# Designing a minibinder against hydroxyisourate hydrolase

Target, hydroxyisourate hydrolase from Actinomycetes: MTVSAHVLDGVRGGPVAGVGVRLDRLRGDGTWHRITEGTTDRNGRFGCFESGGLSTGTYRWVFAAGDFFARQNVSSFHPEVPVVFAVEDSSQKYHVPLLLSPFSYTTYRGY

Starting binder: HYTPEEIYRIAKIMLFKLVAAHGPKIDPEFRRKARRLVHRRFAESDSRIVDERIEQAIEWLREI

The two are predicted to dock like this:
Amino acid sequence: MTVSAHVLDGVRGGPVAGVGVRLDRLRGDGTWHRITEGTTDRNGRFGCFESGGLSTGTYRWVFAAGDFFARQNVSSFHPEVPVVFAVEDSSQKYHVPLLLSPFSYTTYRGY
Amino acid sequence: HYTPEEIYRIAKIMLFKLVAAHGPKIDPEFRRKARRLVHRRFAESDSRIVDERIEQAIEWLREI
């Protein structure tokens, strides 16, 4: 995958399936263009392949954390979790692990 | 007192947060930090069990 995300449970570190996810690219007018959307699979992963790599620019993953916790009757703080990142080298892969809890999250650039 | 499973589960979360602060590579410095952090957390546990679960958590970090 050229660009990917991996959602993990903040209590046990296990994969989290069924989290709504979208990838957007920032346009010159400051609005976001939707590139792809879906849900995390049984391994907590979602990704996209782009032939020739991602064009340079500003992107975001947006995770629908609020809807996910609401479906489980769990109170939570973040309606969405946006992770904004810059693509400066189209030849690289961009991977975003997300450790997700009802009231906090942690993320970093993975491999 | 913690079971090996509890140590592993807690170590995974601790090391996820550590790598997020350290940077993307699991290099020798990361390993030193990880061992210090996890052994301090489980100072009353058998150090061989803690070491085994640290390595298990590091492998998990490589897979995610």

All structures and binding outcomes here are computational predictions, and none has been measured.

1. Problem: The starting binder is the first reference. Its Ala20, in helix 1, rests against target Tyr108, and its loop residue Lys25 grazes target Tyr111. What does A20L/K25S do? Solution: The mutant is predicted to bind far worse and cannot be placed reliably on the target. Leucine may be too large for the space beside Tyr108, though neither mutation is tested alone. The reference stays.

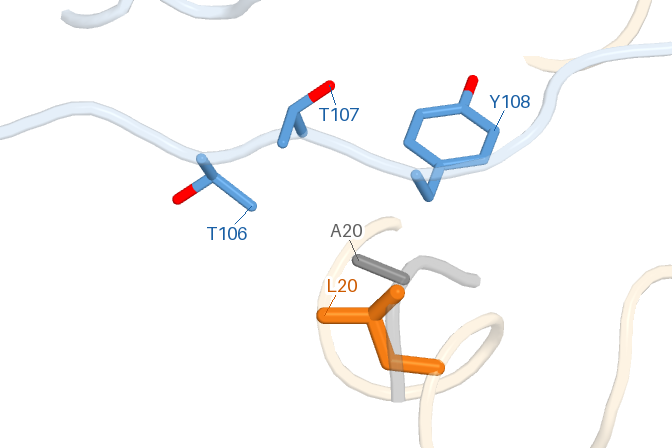
A20L beside target Thr106, Thr107 and Tyr108, with the old side chain gray, the new one orange and target residues blue. Only one of the repeated predictions is pictured each time, with dashes for its possible hydrogen bonds; the text goes by what most predictions agree on, which may be fewer bonds.

2. Problem: Binder Lys17, in helix 1, lightly brushes target Leu99 and Thr106, as Lys25 does target Tyr111. How does K17V/K25G fare? Solution: Predicted affinity is essentially unchanged, and the mutations are not kept. Val17 has no lasting target contact, while the Gly25 backbone hydrogen-bonds to Tyr111. Neither lysine seems essential, although a gain and a loss could be cancelling.

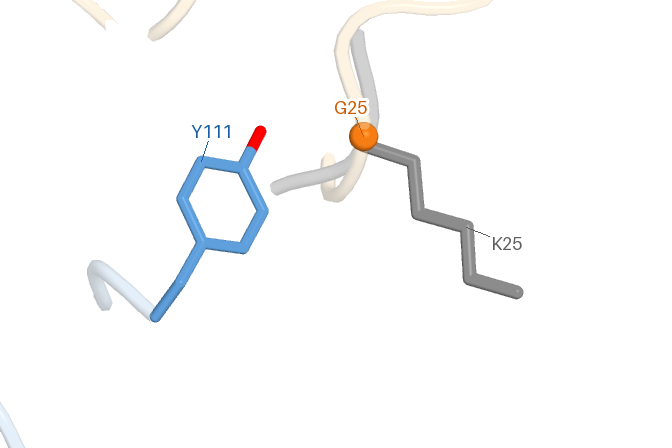
K25G shown with target Tyr111.

3. Problem: Binder Val19, in helix 1, lies against target Tyr108, and Lys25 skims target Tyr111. What follows from V19L/K25V? Solution: The modelled interface improves, and this mutant becomes the reference. Leu19 and Val25 keep the contacts of their predecessors, while binder Phe16 loses its packing with target Leu98. The longer leucine may fit the tyrosine ring better, but the contacts do not explain the gain.

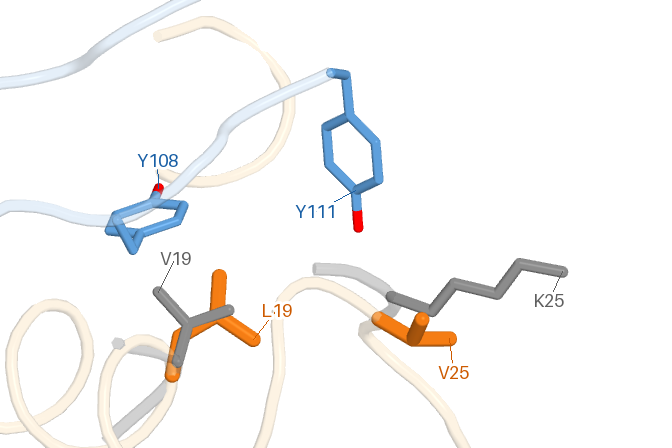
V19L/K25V with target Tyr108 and Tyr111.

4. Problem: Binder Val25 only just reaches target Tyr111, and Ser45, in another binder loop, has no persistent target contact. What is the effect of V25R/S45A? Solution: The pair is predicted to be harmless but no real help, so the reference stands. Arg25 meets Tyr111 only marginally and Ala45 stays off the target, which probably accounts for the lack of change.

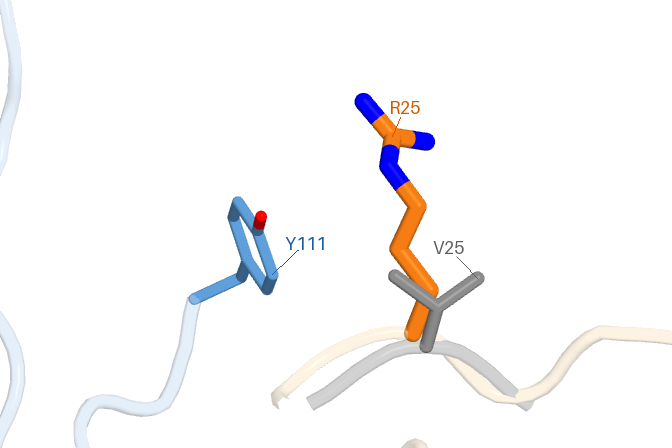
V25R next to target Tyr111.

5. Problem: In binder helix 1, Ile13 packs against target Val11 and Leu99, and Phe16 sits among target Leu8, Pro97, Leu99, Thr106 and Tyr108. What happens with I13S/F16Y? Solution: Predicted affinity decreases sharply, no dependable complex emerges, and the mutant is dropped. Both mutations bring a hydroxyl to a largely hydrophobic patch, and serine also removes nonpolar bulk, so either could be responsible.

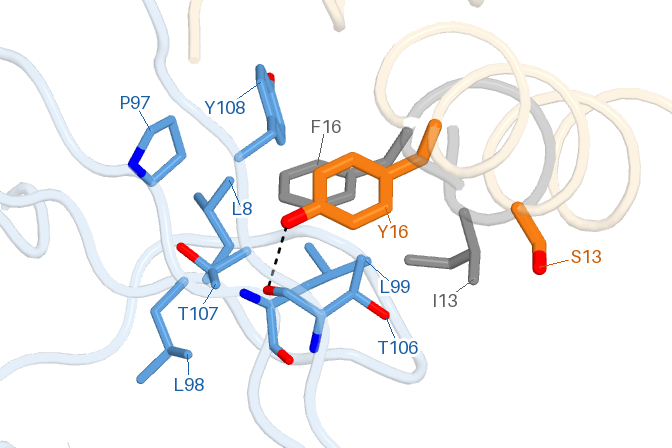
I13S/F16Y with target residues including Leu8, Pro97, Leu99 and Tyr108.

6. Problem: Binder loop residue Pro24 leans on target Tyr108 and hydrogen-bonds through its backbone to target Tyr111, which Val25 grazes. How does P24G/V25R compare? Solution: It is predicted to bind far better and becomes the reference. Gly24 only skims target Tyr108, Arg109 and Tyr111, but Arg25 now packs against Tyr111. Binder Phe16 regains target Leu98, and the charge of binder Arg9 is no longer close to that of target Arg12. Since Arg25 brought no evident gain beside proline in mutant 4, a plausible inference is that flexible glycine lets the loop settle and position the arginine.

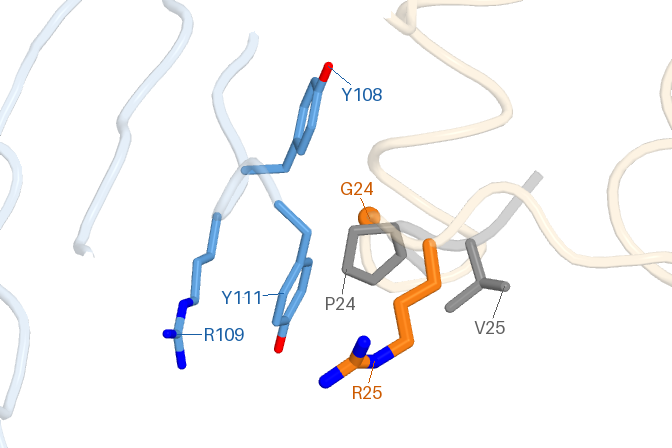
P24G/V25R with target Tyr108, Arg109 and Tyr111.

7. Problem: In binder helix 1, Lys12 hydrogen-bonds to the backbone of target Arg12, and Ala20 contacts target Tyr108. What does K12G/A20F do? Solution: The modelled interface deteriorates severely, leaving the binder's placement uncertain, and the reference is retained. Glycine cannot make a side-chain hydrogen bond and tends to destabilize helices, while phenylalanine may crowd Tyr108. These possible causes cannot be separated here.

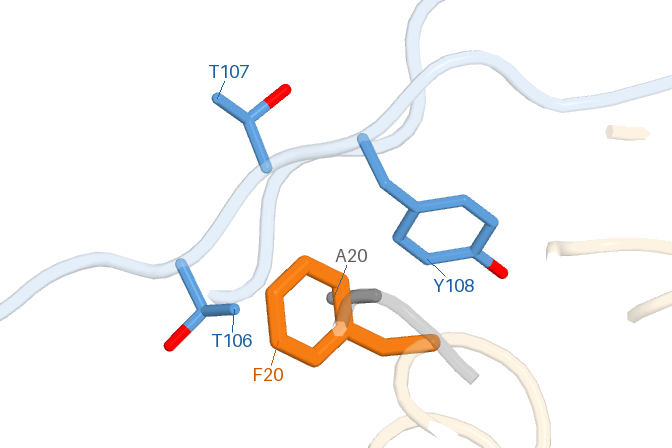
A20F beside target Thr106, Thr107 and Tyr108.

8. Problem: Binder Phe16 nestles among target Leu8, Pro97, Leu98, Leu99, Thr106 and Tyr108, and binder Leu19 shares Tyr108. What comes of F16M/L19F? Solution: The pair is predicted to be very harmful and is discarded. There is no trustworthy bound model to inspect. Both new residues are hydrophobic, which suggests that shape matters: methionine may not replace a flat ring, or Phe19 may be too bulky.

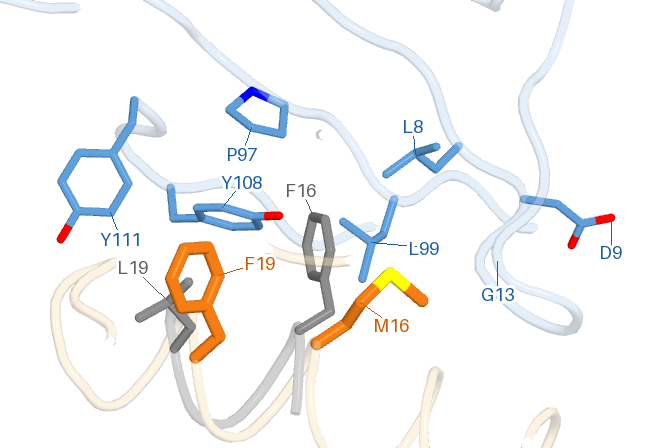
F16M/L19F with target residues including Leu8, Pro97, Leu99 and Tyr108.

9. Problem: Along binder helix 1, Phe16 occupies the target's hydrophobic patch, Lys17 now lies against target Leu99, and Ala20 meets target Tyr108. How does F16M/K17L/A20Q fare? Solution: It is predicted to bind far worse, with no credible docked arrangement, and is set aside. Losing the ring at 16 and enlarging residue 20 both recall earlier losses, but Leu17 could also contribute.

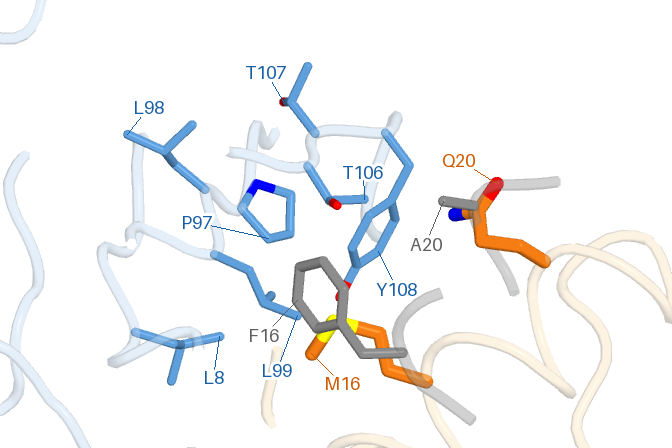
F16M/A20Q with target residues including Leu8, Leu99, Thr106 and Tyr108.

10. Problem: Binder Gly24 lightly touches target Tyr108, Arg109 and Tyr111, and binder Arg25 rests on Tyr111. What is the result of G24P/R25K? Solution: Predicted affinity decreases greatly, so the reference holds. Pro24 packs against Tyr111, while Lys25 hardly reaches it. Restoring the starting loop residues probably costs the combination of a pliable backbone and a broad guanidinium group that suits an aromatic ring.

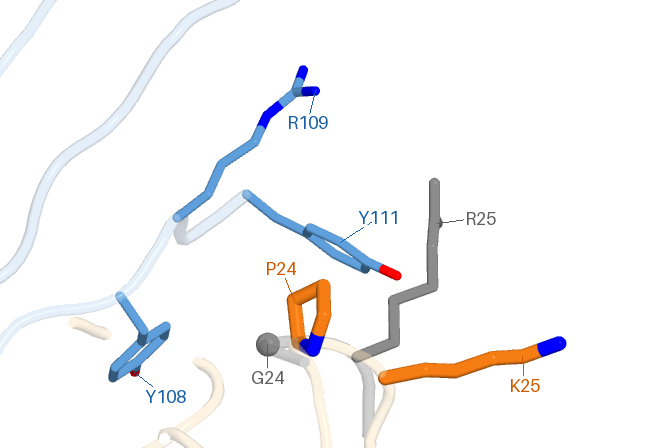
G24P/R25K with target Tyr108, Arg109 and Tyr111.

11. Problem: Binder Leu19 contacts target Tyr108, Gly24 skirts the target loop bearing that tyrosine, and Arg25 lies on target Tyr111. What does L19A/G24A/R25K do? Solution: The modelled interface deteriorates greatly, and the mutant is not kept. Both alanines pack against Tyr108, but Lys25 only brushes Tyr111. Loss of the Gly24 and Arg25 pair, shared with mutant 10, is a likely cause, though shrinking residue 19 may add to it.

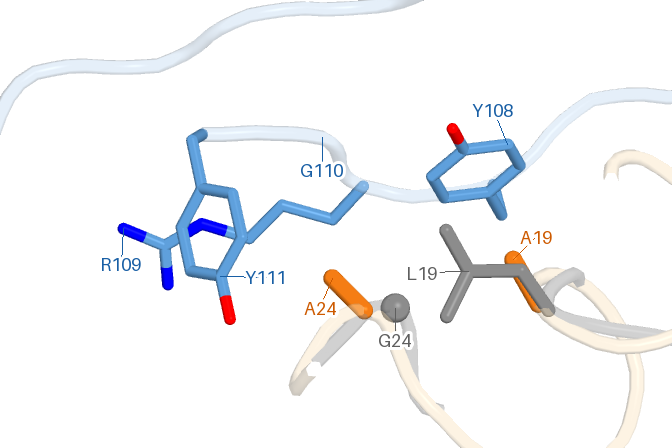
L19A/G24A with target Tyr108, Arg109, Gly110 and Tyr111.

12. Problem: Binder Lys12 bonds to the backbone of target Arg12, Ile13 covers target Val11 and Leu99, and Phe16 fills the adjoining hydrophobic patch. What follows from K12R/I13V/F16K? Solution: The combination is predicted to be highly harmful, gives no reliable complex, and is rejected. Burying a charged lysine in place of phenylalanine seems the likeliest cost, although the two conservative mutations are not cleared.

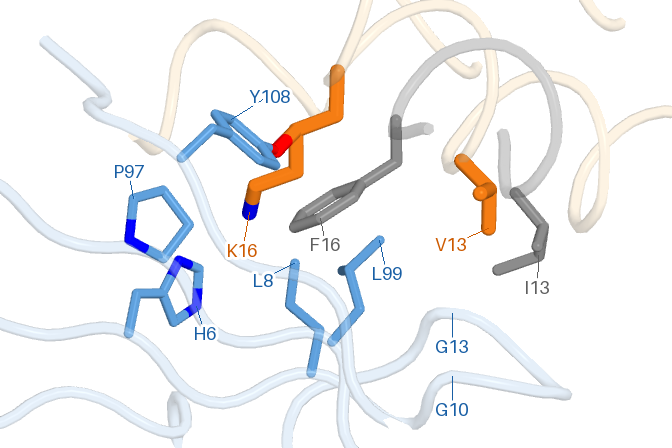
I13V/F16K with target residues including Leu8, Pro97, Leu99 and Tyr108.

13. Problem: Binder Pro28 in helix 2, Glu44 in a loop and Glu52 in helix 3 all lack stable target contacts. How does P28K/E44N/E52K compare? Solution: Predicted affinity increases, and the mutant becomes the reference. The new residues also stay off the target, yet binder Arg25 gains hydrogen bonds to the backbones of target Arg109 and Gly110, despite nearing the positive charge of Arg109. Replacing Pro28 might let the nearby binder loop adjust, but no single mutation can be credited.

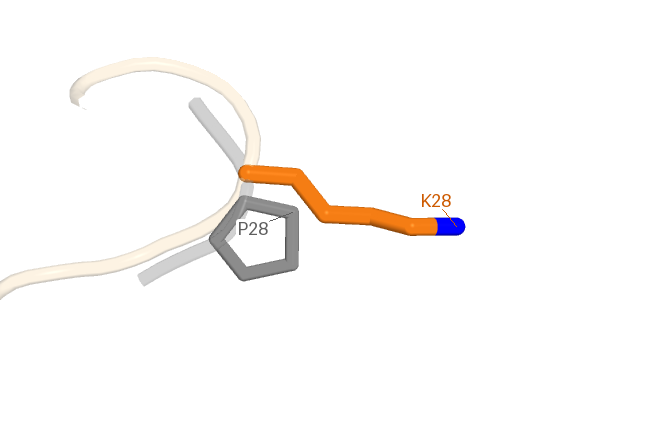
P28K, with no target residue near enough to draw.

14. Problem: Binder Gly24 grazes target Tyr108, Arg109 and Tyr111, and binder Leu61, in helix 3, just reaches Tyr108. What happens with G24Y/L61V? Solution: The mutant is predicted to bind far worse, its position on the target is unresolved, and the reference stays. Tyrosine may crowd or restrict the loop, consistent with the poorer results of designs carrying proline or alanine there. Val61, less favorable in a helix, may also contribute.

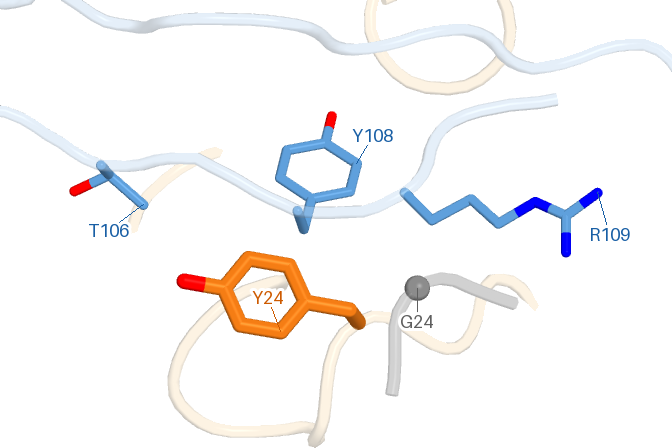
G24Y beside target Thr106, Tyr108 and Arg109.

15. Problem: Lys28 and Arg35, in binder helix 2, have no regular partner on the target. What is the effect of K28E/R35K? Solution: Predicted affinity holds about level, and the reference is unchanged. Neither Glu28 nor Lys35 engages the target. Tolerance of this charge reversal suggests that the gain in mutant 13 does not depend on a positive charge at 28.

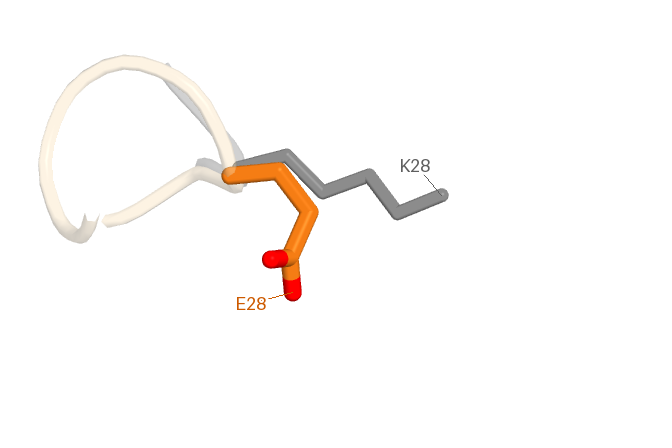
K28E, with no target residue within drawing distance.

16. Problem: Binder Phe16 spans the patch between target Leu8 and Tyr108, and binder Ala20 abuts the same tyrosine. How does F16I/A20F fare? Solution: The modelled interface deteriorates drastically, with no convincing bound structure, and the mutations are dropped. A ring at 20 apparently cannot make up for one lost at 16, and it may itself clash with the target.

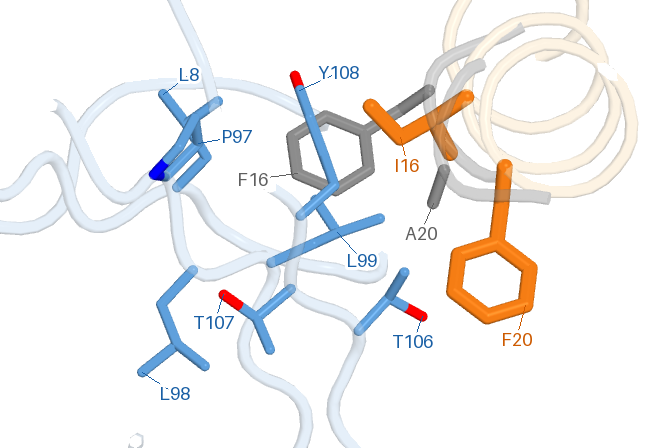
F16I/A20F with target residues including Leu8, Pro97, Leu99 and Tyr108.

The best design overall is mutant 13, which carries V19L/P24G/K25R/P28K/E44N/E52K and is predicted to bind far better than the starting binder, with a confidently modelled interface.

Final binder: HYTPEEIYRIAKIMLFKLLAAHGGRIDKEFRRKARRLVHRRFANSDSRIVDKRIEQAIEWLREI

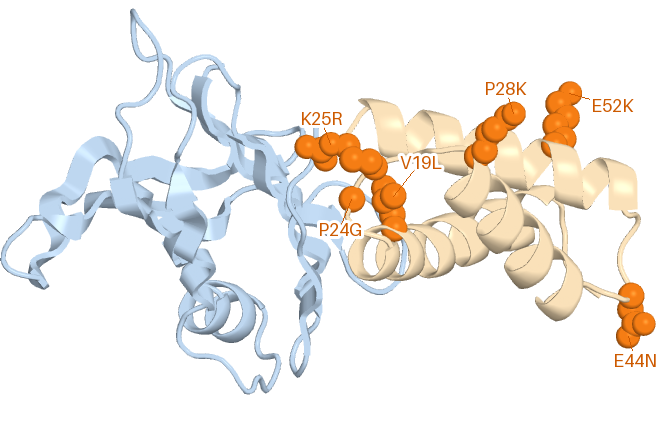
The final complex, with the target pale blue, the binder pale orange and side chains that differ from the start as orange spheres.

The predictions favor a binder whose first helix covers the target's hydrophobic patch with an aromatic Phe16, flanked by aliphatic Ile13 and Leu19 and a small Ala20. In the following loop they favor a flexible Gly24 paired with Arg25, which packs against target Tyr111 and hydrogen-bonds to the neighboring target backbone.

Around this core, binder Arg9 and Lys12 engage target Arg12, and binder Ile26 holds target Tyr111. Binder Trp60 and Ile64 add nonpolar packing against target Leu8, while the backbones of Glu63 and Ile64 hydrogen-bond to target Arg45, His6 and His95. None of these residues is varied on its own, so their importance rests mainly on modelled contacts.

The predictions disfavor replacing Phe16, bringing polar groups into the hydrophobic patch, enlarging Ala20, or giving up the Gly24 and Arg25 pair, although each warning comes from combined mutations. Positions away from the interface appear more tolerant, and changing them may help the contacting loop settle.